# Nanobody variants against an AlpA family transcriptional regulator

The target, an AlpA family transcriptional regulator from the Terrabacteria group: MTTSALRPALTAVDIGERLSLNRTSVYRLFSRKNHPLPHVRTGDTGVRVQADTFERWLREEEQMSVGATTSRRRA

The starting nanobody, numbered sequentially like the target: QVQLQESGGGLVQAGGSLRLSCAASGSILDHDILTWYRQAPGKQREWVATMVGEKSKRYASSVEGRFTLSRDNAKNTVYLQMNSLKPEDTAVYYCNLKDDDGDYWGQGTQVTVSS

Modelled complex:
Amino acid sequence: MTTSALRPALTAVDIGERLSLNRTSVYRLFSRKNHPLPHVRTGDTGVRVQADTFERWLREEEQMSVGATTSRRRA
Amino acid sequence: QVQLQESGGGLVQAGGSLRLSCAASGSILDHDILTWYRQAPGKQREWVATMVGEKSKRYASSVEGRFTLSRDNAKNTVYLQMNSLKPEDTAVYYCNLKDDDGDYWGQGTQVTVSS
């Protein structure tokens, strides 16, 4: 095992603390149709998000429209 | 459906400041994701800054320390305070809002920074 999975998974509460969102708003990020926050459901405790997944999701939000054109004229 | 309108652009000398506003036609919710992009003529659109909630404010390295995001939910408005402006900041600035189902854009506001 060359890399550690020791970074604790984030709960909905943890994500809410990082974003200043209440739990309902955090669940909206999980269930949104536009670029949902990836998560793993657990039957016991609800939802978990790996810390690196959360950081990657934030970077993806930054970059989703970089370089994009408004060239929808081809539809 | 949400409509966005940017304002506050203009001509400013290098070293100057502008505050851009992005006014939404409806409520901006706490979990909505708000992003500013900019596009100079002949260039691809580039990321400027993103706000998720009240505490997650992220900035492109080219603007960090000079630009500041804020929001006023009572006015359904997001602000981009731009200080220490440089000619390379010249661009059309676009506000983007992503809610649960939608992805909304304003028409942009021109910022021109003269040397």

All structures and binding changes here are computational predictions, not experimental observations.

## H31Q and S56W

What happens when the binder takes H31Q in CDR1 and S56W in CDR2?

Prediction: Affinity is higher. Glutamine keeps histidine's packing against the target's S25, R28 and L29 and adds a hydrogen bond to S25. Tryptophan covers target L19 and L58, which serine only grazes. Either gain could explain the result, and this variant becomes the parent.

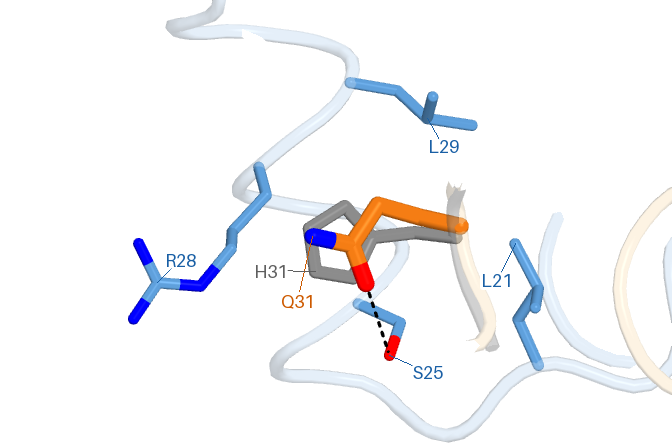
H31Q near target S25, R28 and L29, with the old side chain gray, the new one orange and target residues blue. Here and below, any dashes link polar atoms that lie close in one sampled model; only those that persist from model to model count as bonds in the text.

## Q31D and T50Y

How does the parent respond to Q31D in CDR1 with T50Y in CDR2?

Prediction: The pair is very harmful, yielding no reliable complex. Aspartate shortens the side chain that bonds to target S25, while tyrosine adds bulk where threonine just reaches target E62. Either might disrupt the fit.

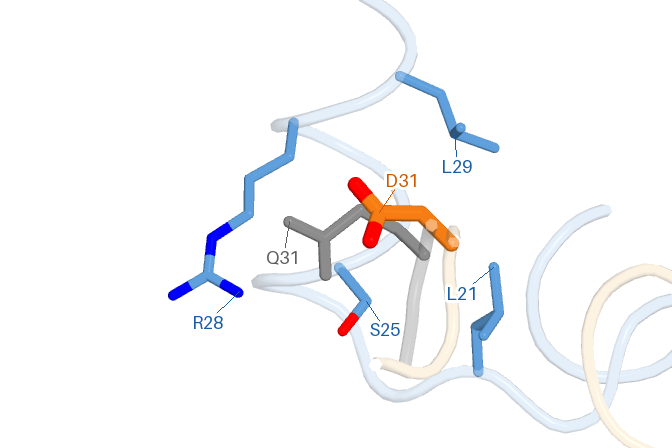
Q31D beside target L21, S25, R28 and L29.

## D30G

What follows from removing a CDR1 side chain with D30G?

Prediction: Affinity is lower. Aspartate only brushes target L21 and S25, and glycine only L21. Framework R45 loses a hydrogen bond to the backbone of target A68. The local contacts explain little, though glycine may loosen the loop.

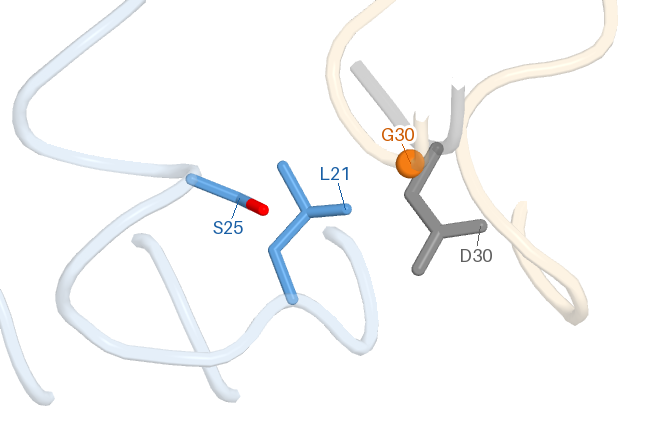
D30G with target L21 and S25.

## Q31D and K98R

What if Q31D is paired with K98R in CDR3?

Prediction: Affinity is about unchanged, so the parent stays. Binder D31 gives up the hydrogen bond to target S25 but forms a salt bridge with target R28, while binder D100 loses its own bridge to that arginine. Binder R98 trades lysine's bond to target S65 for a salt bridge with E61 and a bond to the N34 backbone. Gains and losses may cancel.

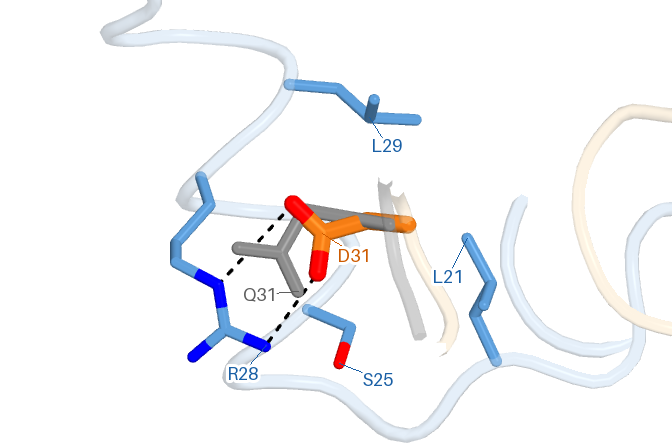
Q31D among target L21, S25, R28 and L29.

## Q31L and V52I

How does a variant with Q31L in CDR1 and V52I in CDR2 fare?

Prediction: The combination is highly unfavorable, and no dependable pose emerges. Leucine cannot make glutamine's hydrogen bond to target S25, and isoleucine enlarges the side chain resting on target L21. This variant alone cannot separate their effects.

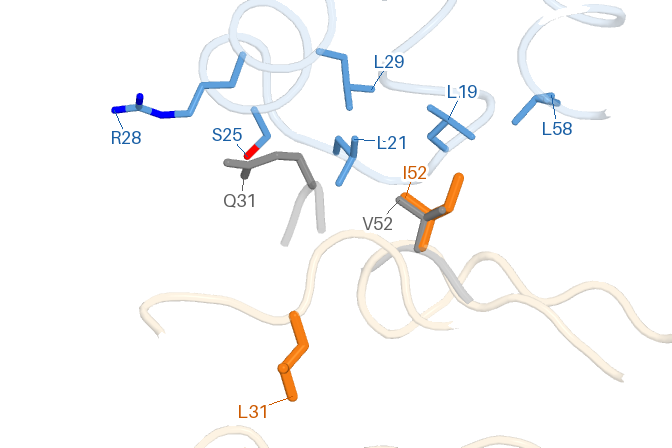
Q31L and V52I overlaid on the parent's pose, near target L21, S25, R28 and L29.

## D30I

What does a hydrophobic side chain do in CDR1, as in D30I?

Prediction: The mutation is harmful. Isoleucine packs against target L21, which aspartate hardly reaches, so the contacts do not account for the loss. Since glycine also fares worse, aspartate may contribute through its charge or the loop's shape.

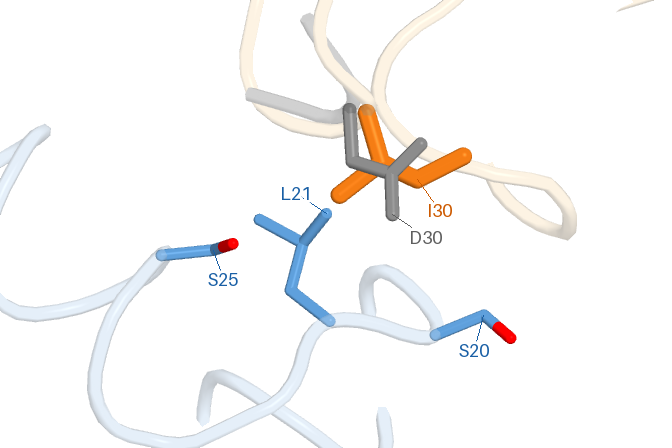
D30I with target S20, L21 and S25.

## T50S and K55Y

What is the effect of T50S and K55Y, both in CDR2?

Prediction: Affinity is lower. Serine skims target E62 as threonine does, and tyrosine replaces lysine against target S20. Binder R45 loses its bond to the target's A68 backbone, but nothing clearly implicates either mutation.

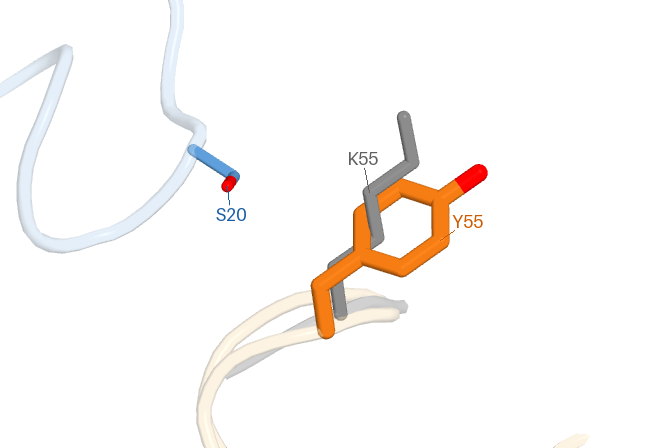
K55Y next to target S20.

## I33L and D100S

How do I33L in CDR1 and D100S in CDR3 affect binding?

Prediction: Affinity is much lower. Leucine preserves the packing on target W57 and E61. Serine, however, loses aspartate's salt bridge to target R28, its packing on R32 and its backbone bond to N34. A new salt bridge from binder D101 to target K33 apparently cannot compensate. The contacts point toward D100S, without isolating it.

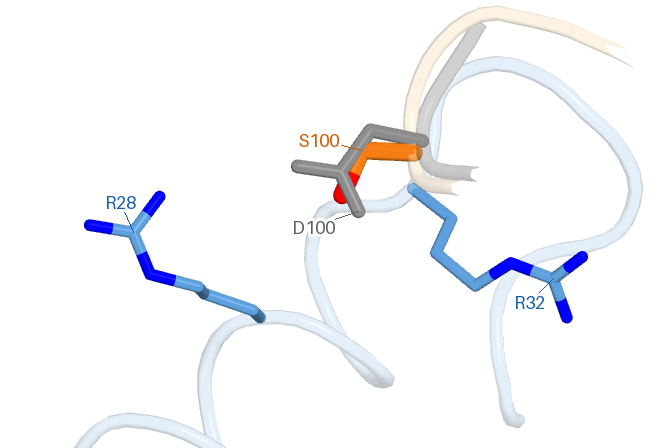
D100S facing target R28 and R32.

## I33N and K98T

What comes of placing small polar residues in CDR1 and CDR3 with I33N and K98T?

Prediction: The pair is strongly unfavorable, and the complex cannot be modelled with confidence. In the parent, binder I33 lies against target W57 and E61, and binder K98 reaches target M64 and S65. Asparagine may suit the aromatic surface poorly, and threonine may be too short.

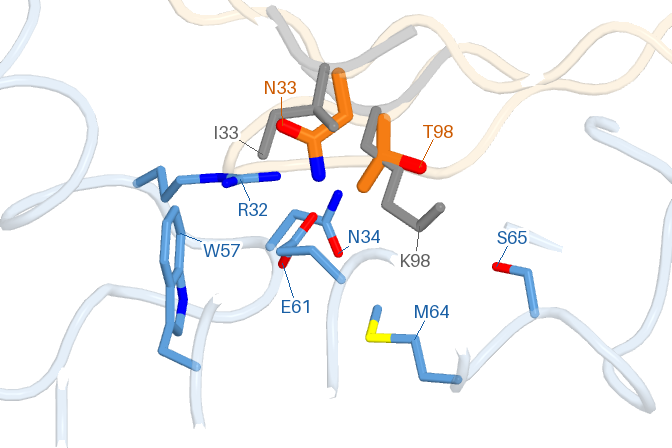
I33N and K98T on the parent's pose, with target W57, E61, M64 and S65.

## R58F and D100N

What happens when R58F in CDR2 and D100N in CDR3 each remove a charge?

Prediction: Affinity is far lower, with no trustworthy binding pose. The parent's R58 forms a salt bridge with target E62, and its D100 forms one with target R28. Neutral replacements can make neither, which plausibly explains the outcome.

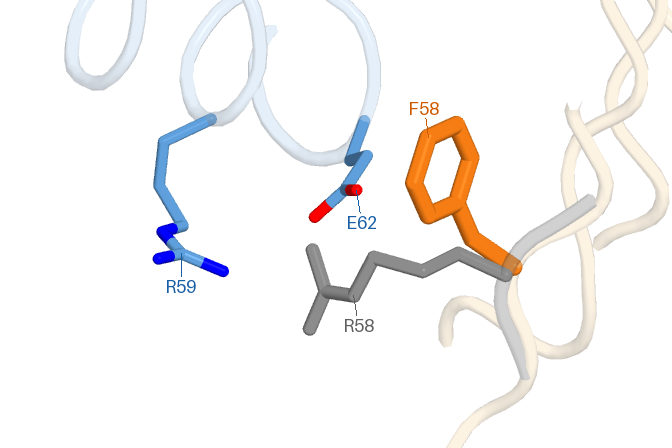
R58F superimposed on the parent's pose, near target R59 and E62.

## I33V and D100T

How does the binder respond to two beta-branched replacements, I33V in CDR1 and D100T in CDR3?

Prediction: The mutations are harmful. The shorter valine loses contact with target W57 and scarcely reaches E61. Threonine gives up the salt bridge to target R28 and the packing on R32, and CDR3 loses backbone bonds to target N34. Both sites may contribute.

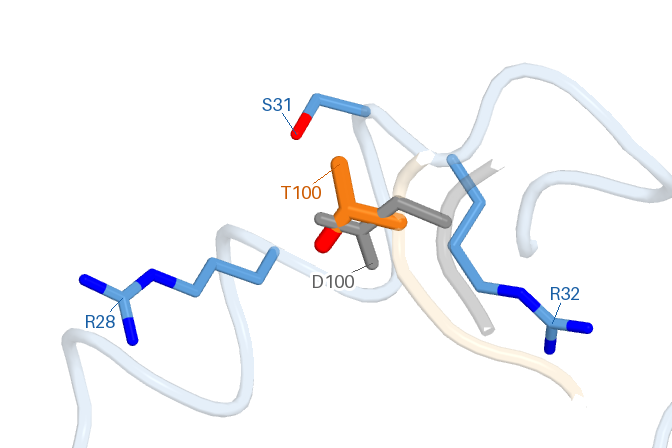
D100T with target R28, S31 and R32.

## V52I

What does V52I in CDR2 do by itself?

Prediction: Affinity is much higher, and this variant is the new parent. Isoleucine packs on target L21 as valine does, and its extra carbon may fill that hydrophobic site better. Binder R58 also gains a salt bridge with target E55 and packing on R59. In hindsight, Q31L is the likelier liability in their earlier pairing.

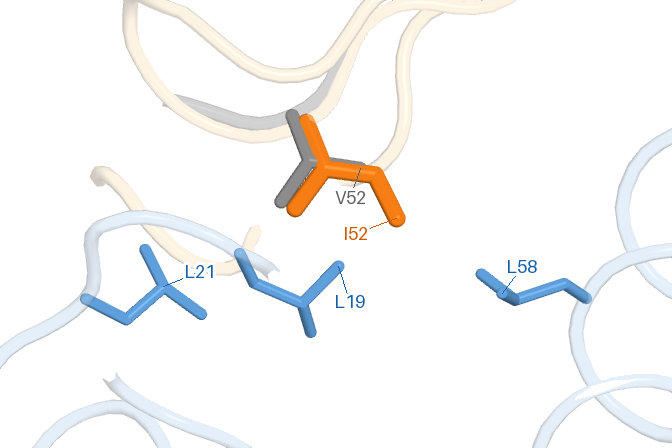
V52I among target L19, L21 and L58.

## Q31N

What follows from shortening a CDR1 amide by one carbon with Q31N?

Prediction: The mutation is very harmful. Asparagine still packs on target S25, R28 and L29 but loses the hydrogen bond to S25, presumably for lack of reach. Unlike the equally short aspartate, it cannot offer target R28 a salt bridge in exchange.

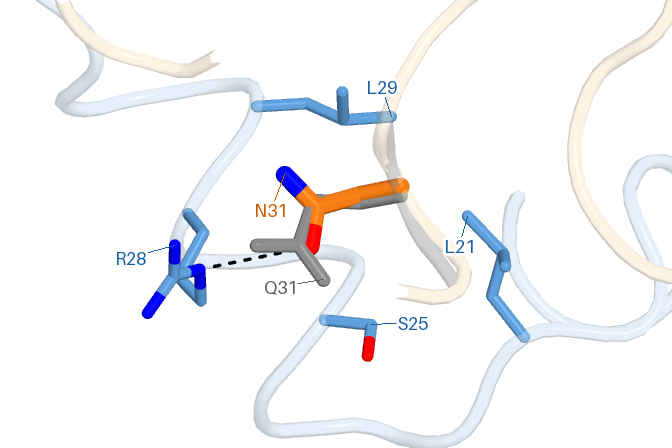
Q31N against target L21, S25, R28 and L29.

## R58K and K98V

How does the parent fare with R58K in CDR2 and K98V in CDR3?

Prediction: The variant is highly unfavorable and has no credible docked structure. Lysine keeps the charge but may not span target E55 and E62 as arginine's broad tip does. Valine cannot make the parent's side-chain hydrogen bond to target S65. Either loss could be responsible.

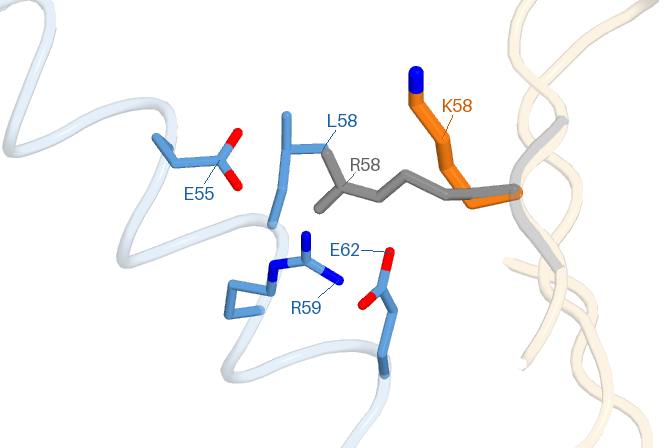
R58K placed on the parent's pose, with target E55, L58, R59 and E62.

## W56S

What happens when W56S restores the starting residue in CDR2?

Prediction: Affinity is much lower. Serine touches target L19 but loses tryptophan's packing on target L58, and binder T50 loses its packing on target E62. This single mutation shows that tryptophan matters in this parent, probably by covering both leucines at once.

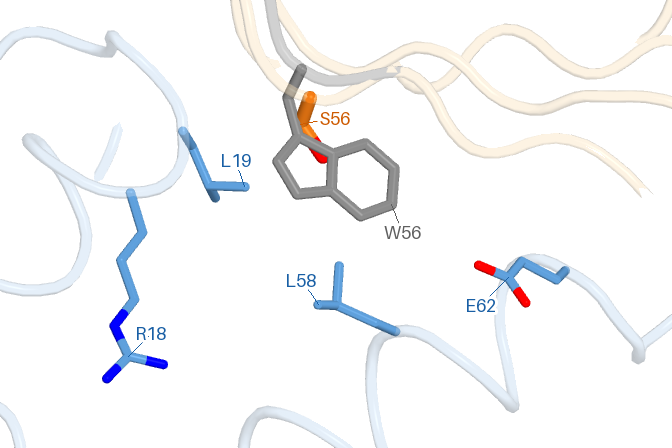
W56S near target R18, L19, L58 and E62.

## K98R and D103S

What is the result of combining K98R and D103S in CDR3?

Prediction: The pair is helpful and is carried forward in the parent. Arginine keeps the packing on target M64 and exchanges the bond to S65 for a hydrogen bond to N34 and a salt bridge with E61, despite approaching the positive R32. Position 103 makes only glancing contact before and after. Arginine's contacts offer the readier explanation, but serine's share is unknown.

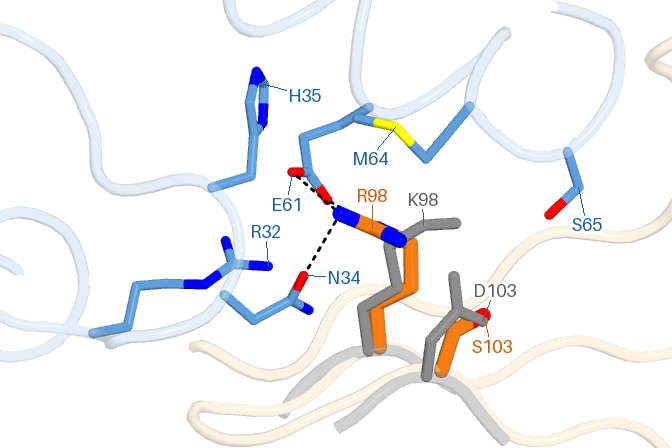
K98R and D103S with target R32, N34, E61, M64 and S65.

## I33M and I52Y

How do I33M in CDR1 and I52Y in CDR2 change binding?

Prediction: Affinity is far lower. Tyrosine keeps the contact with target L21, adds L19 and hydrogen-bonds to E61. However, methionine loses the packing on target W57, and binder R58 loses its salt bridge to target E55. The ring may displace its neighbors, though methionine could also be responsible.

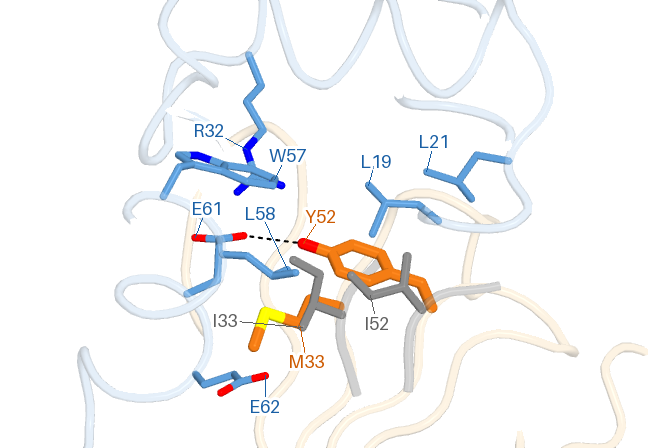
I52Y and I33M near target L19, L21, W57 and E61.

## I33L and D100H

What if I33L in CDR1 accompanies D100H in CDR3?

Prediction: The pair is harmless, leaving affinity about the same, and is not kept. Leucine holds target E61 but loses W57. Histidine gives up the salt bridge to target R28, yet retains the packing on R32 and the backbone bonds to K33 and N34. It also packs on target K33 and bonds to the backbone of target S31, which may make up the difference.

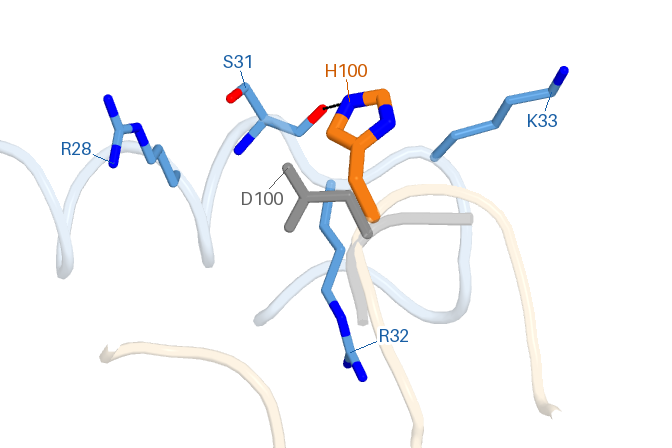
D100H with target R28, S31, R32 and K33.

## The resulting design

The best design carries H31Q, V52I, S56W, K98R and D103S. Its predicted affinity is much higher than that of the starting nanobody, and its interface is modelled with confidence.

Its sequence: QVQLQESGGGLVQAGGSLRLSCAASGSILDQDILTWYRQAPGKQREWVATMIGEKWKRYASSVEGRFTLSRDNAKNTVYLQMNSLKPEDTAVYYCNLRDDDGSYWGQGTQVTVSS

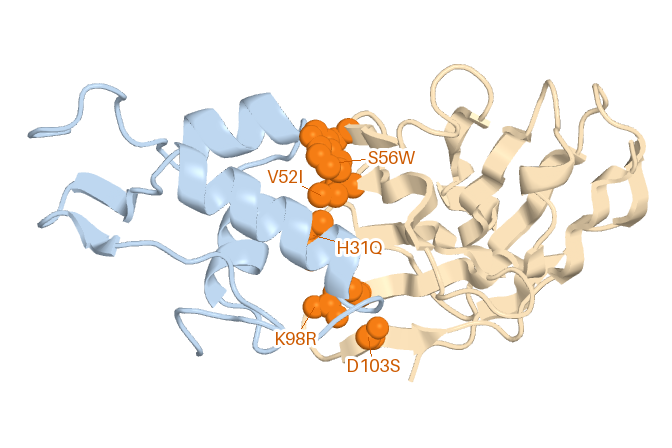
The whole final complex, with the target pale blue, the binder pale orange and side chains that differ from the start as orange spheres.

## What this target wants from a binder

The predictions favor well-fitted hydrophobic side chains over the target's leucines: isoleucine at binder position 52 against L21, and tryptophan at 56 across L19 and L58. Binder I33 covers target W57 and E61, and leucine there is tolerated in one pairing.

They also favor polar side chains with enough reach. Binder Q31 bonds to target S25, binder R58 bridges target E55 and E62, and binder R98 pairs with target E61. At binder position 100, aspartate and histidine both preserve packing on target R32 and backbone bonds to K33 and N34, so the R28 salt bridge appears replaceable. Framework Y37, W47 and W105 add contacts around target E62 and S65, though no variant tests them.

The clearest mutations to avoid, each predicted to be harmful alone, are Q31N, W56S, D30G and D30I. Tyrosine at binder position 50 or 52, small polar residues at 100, short residues at 98 and replacements for R58 are also suspect, although that evidence comes only from paired mutations.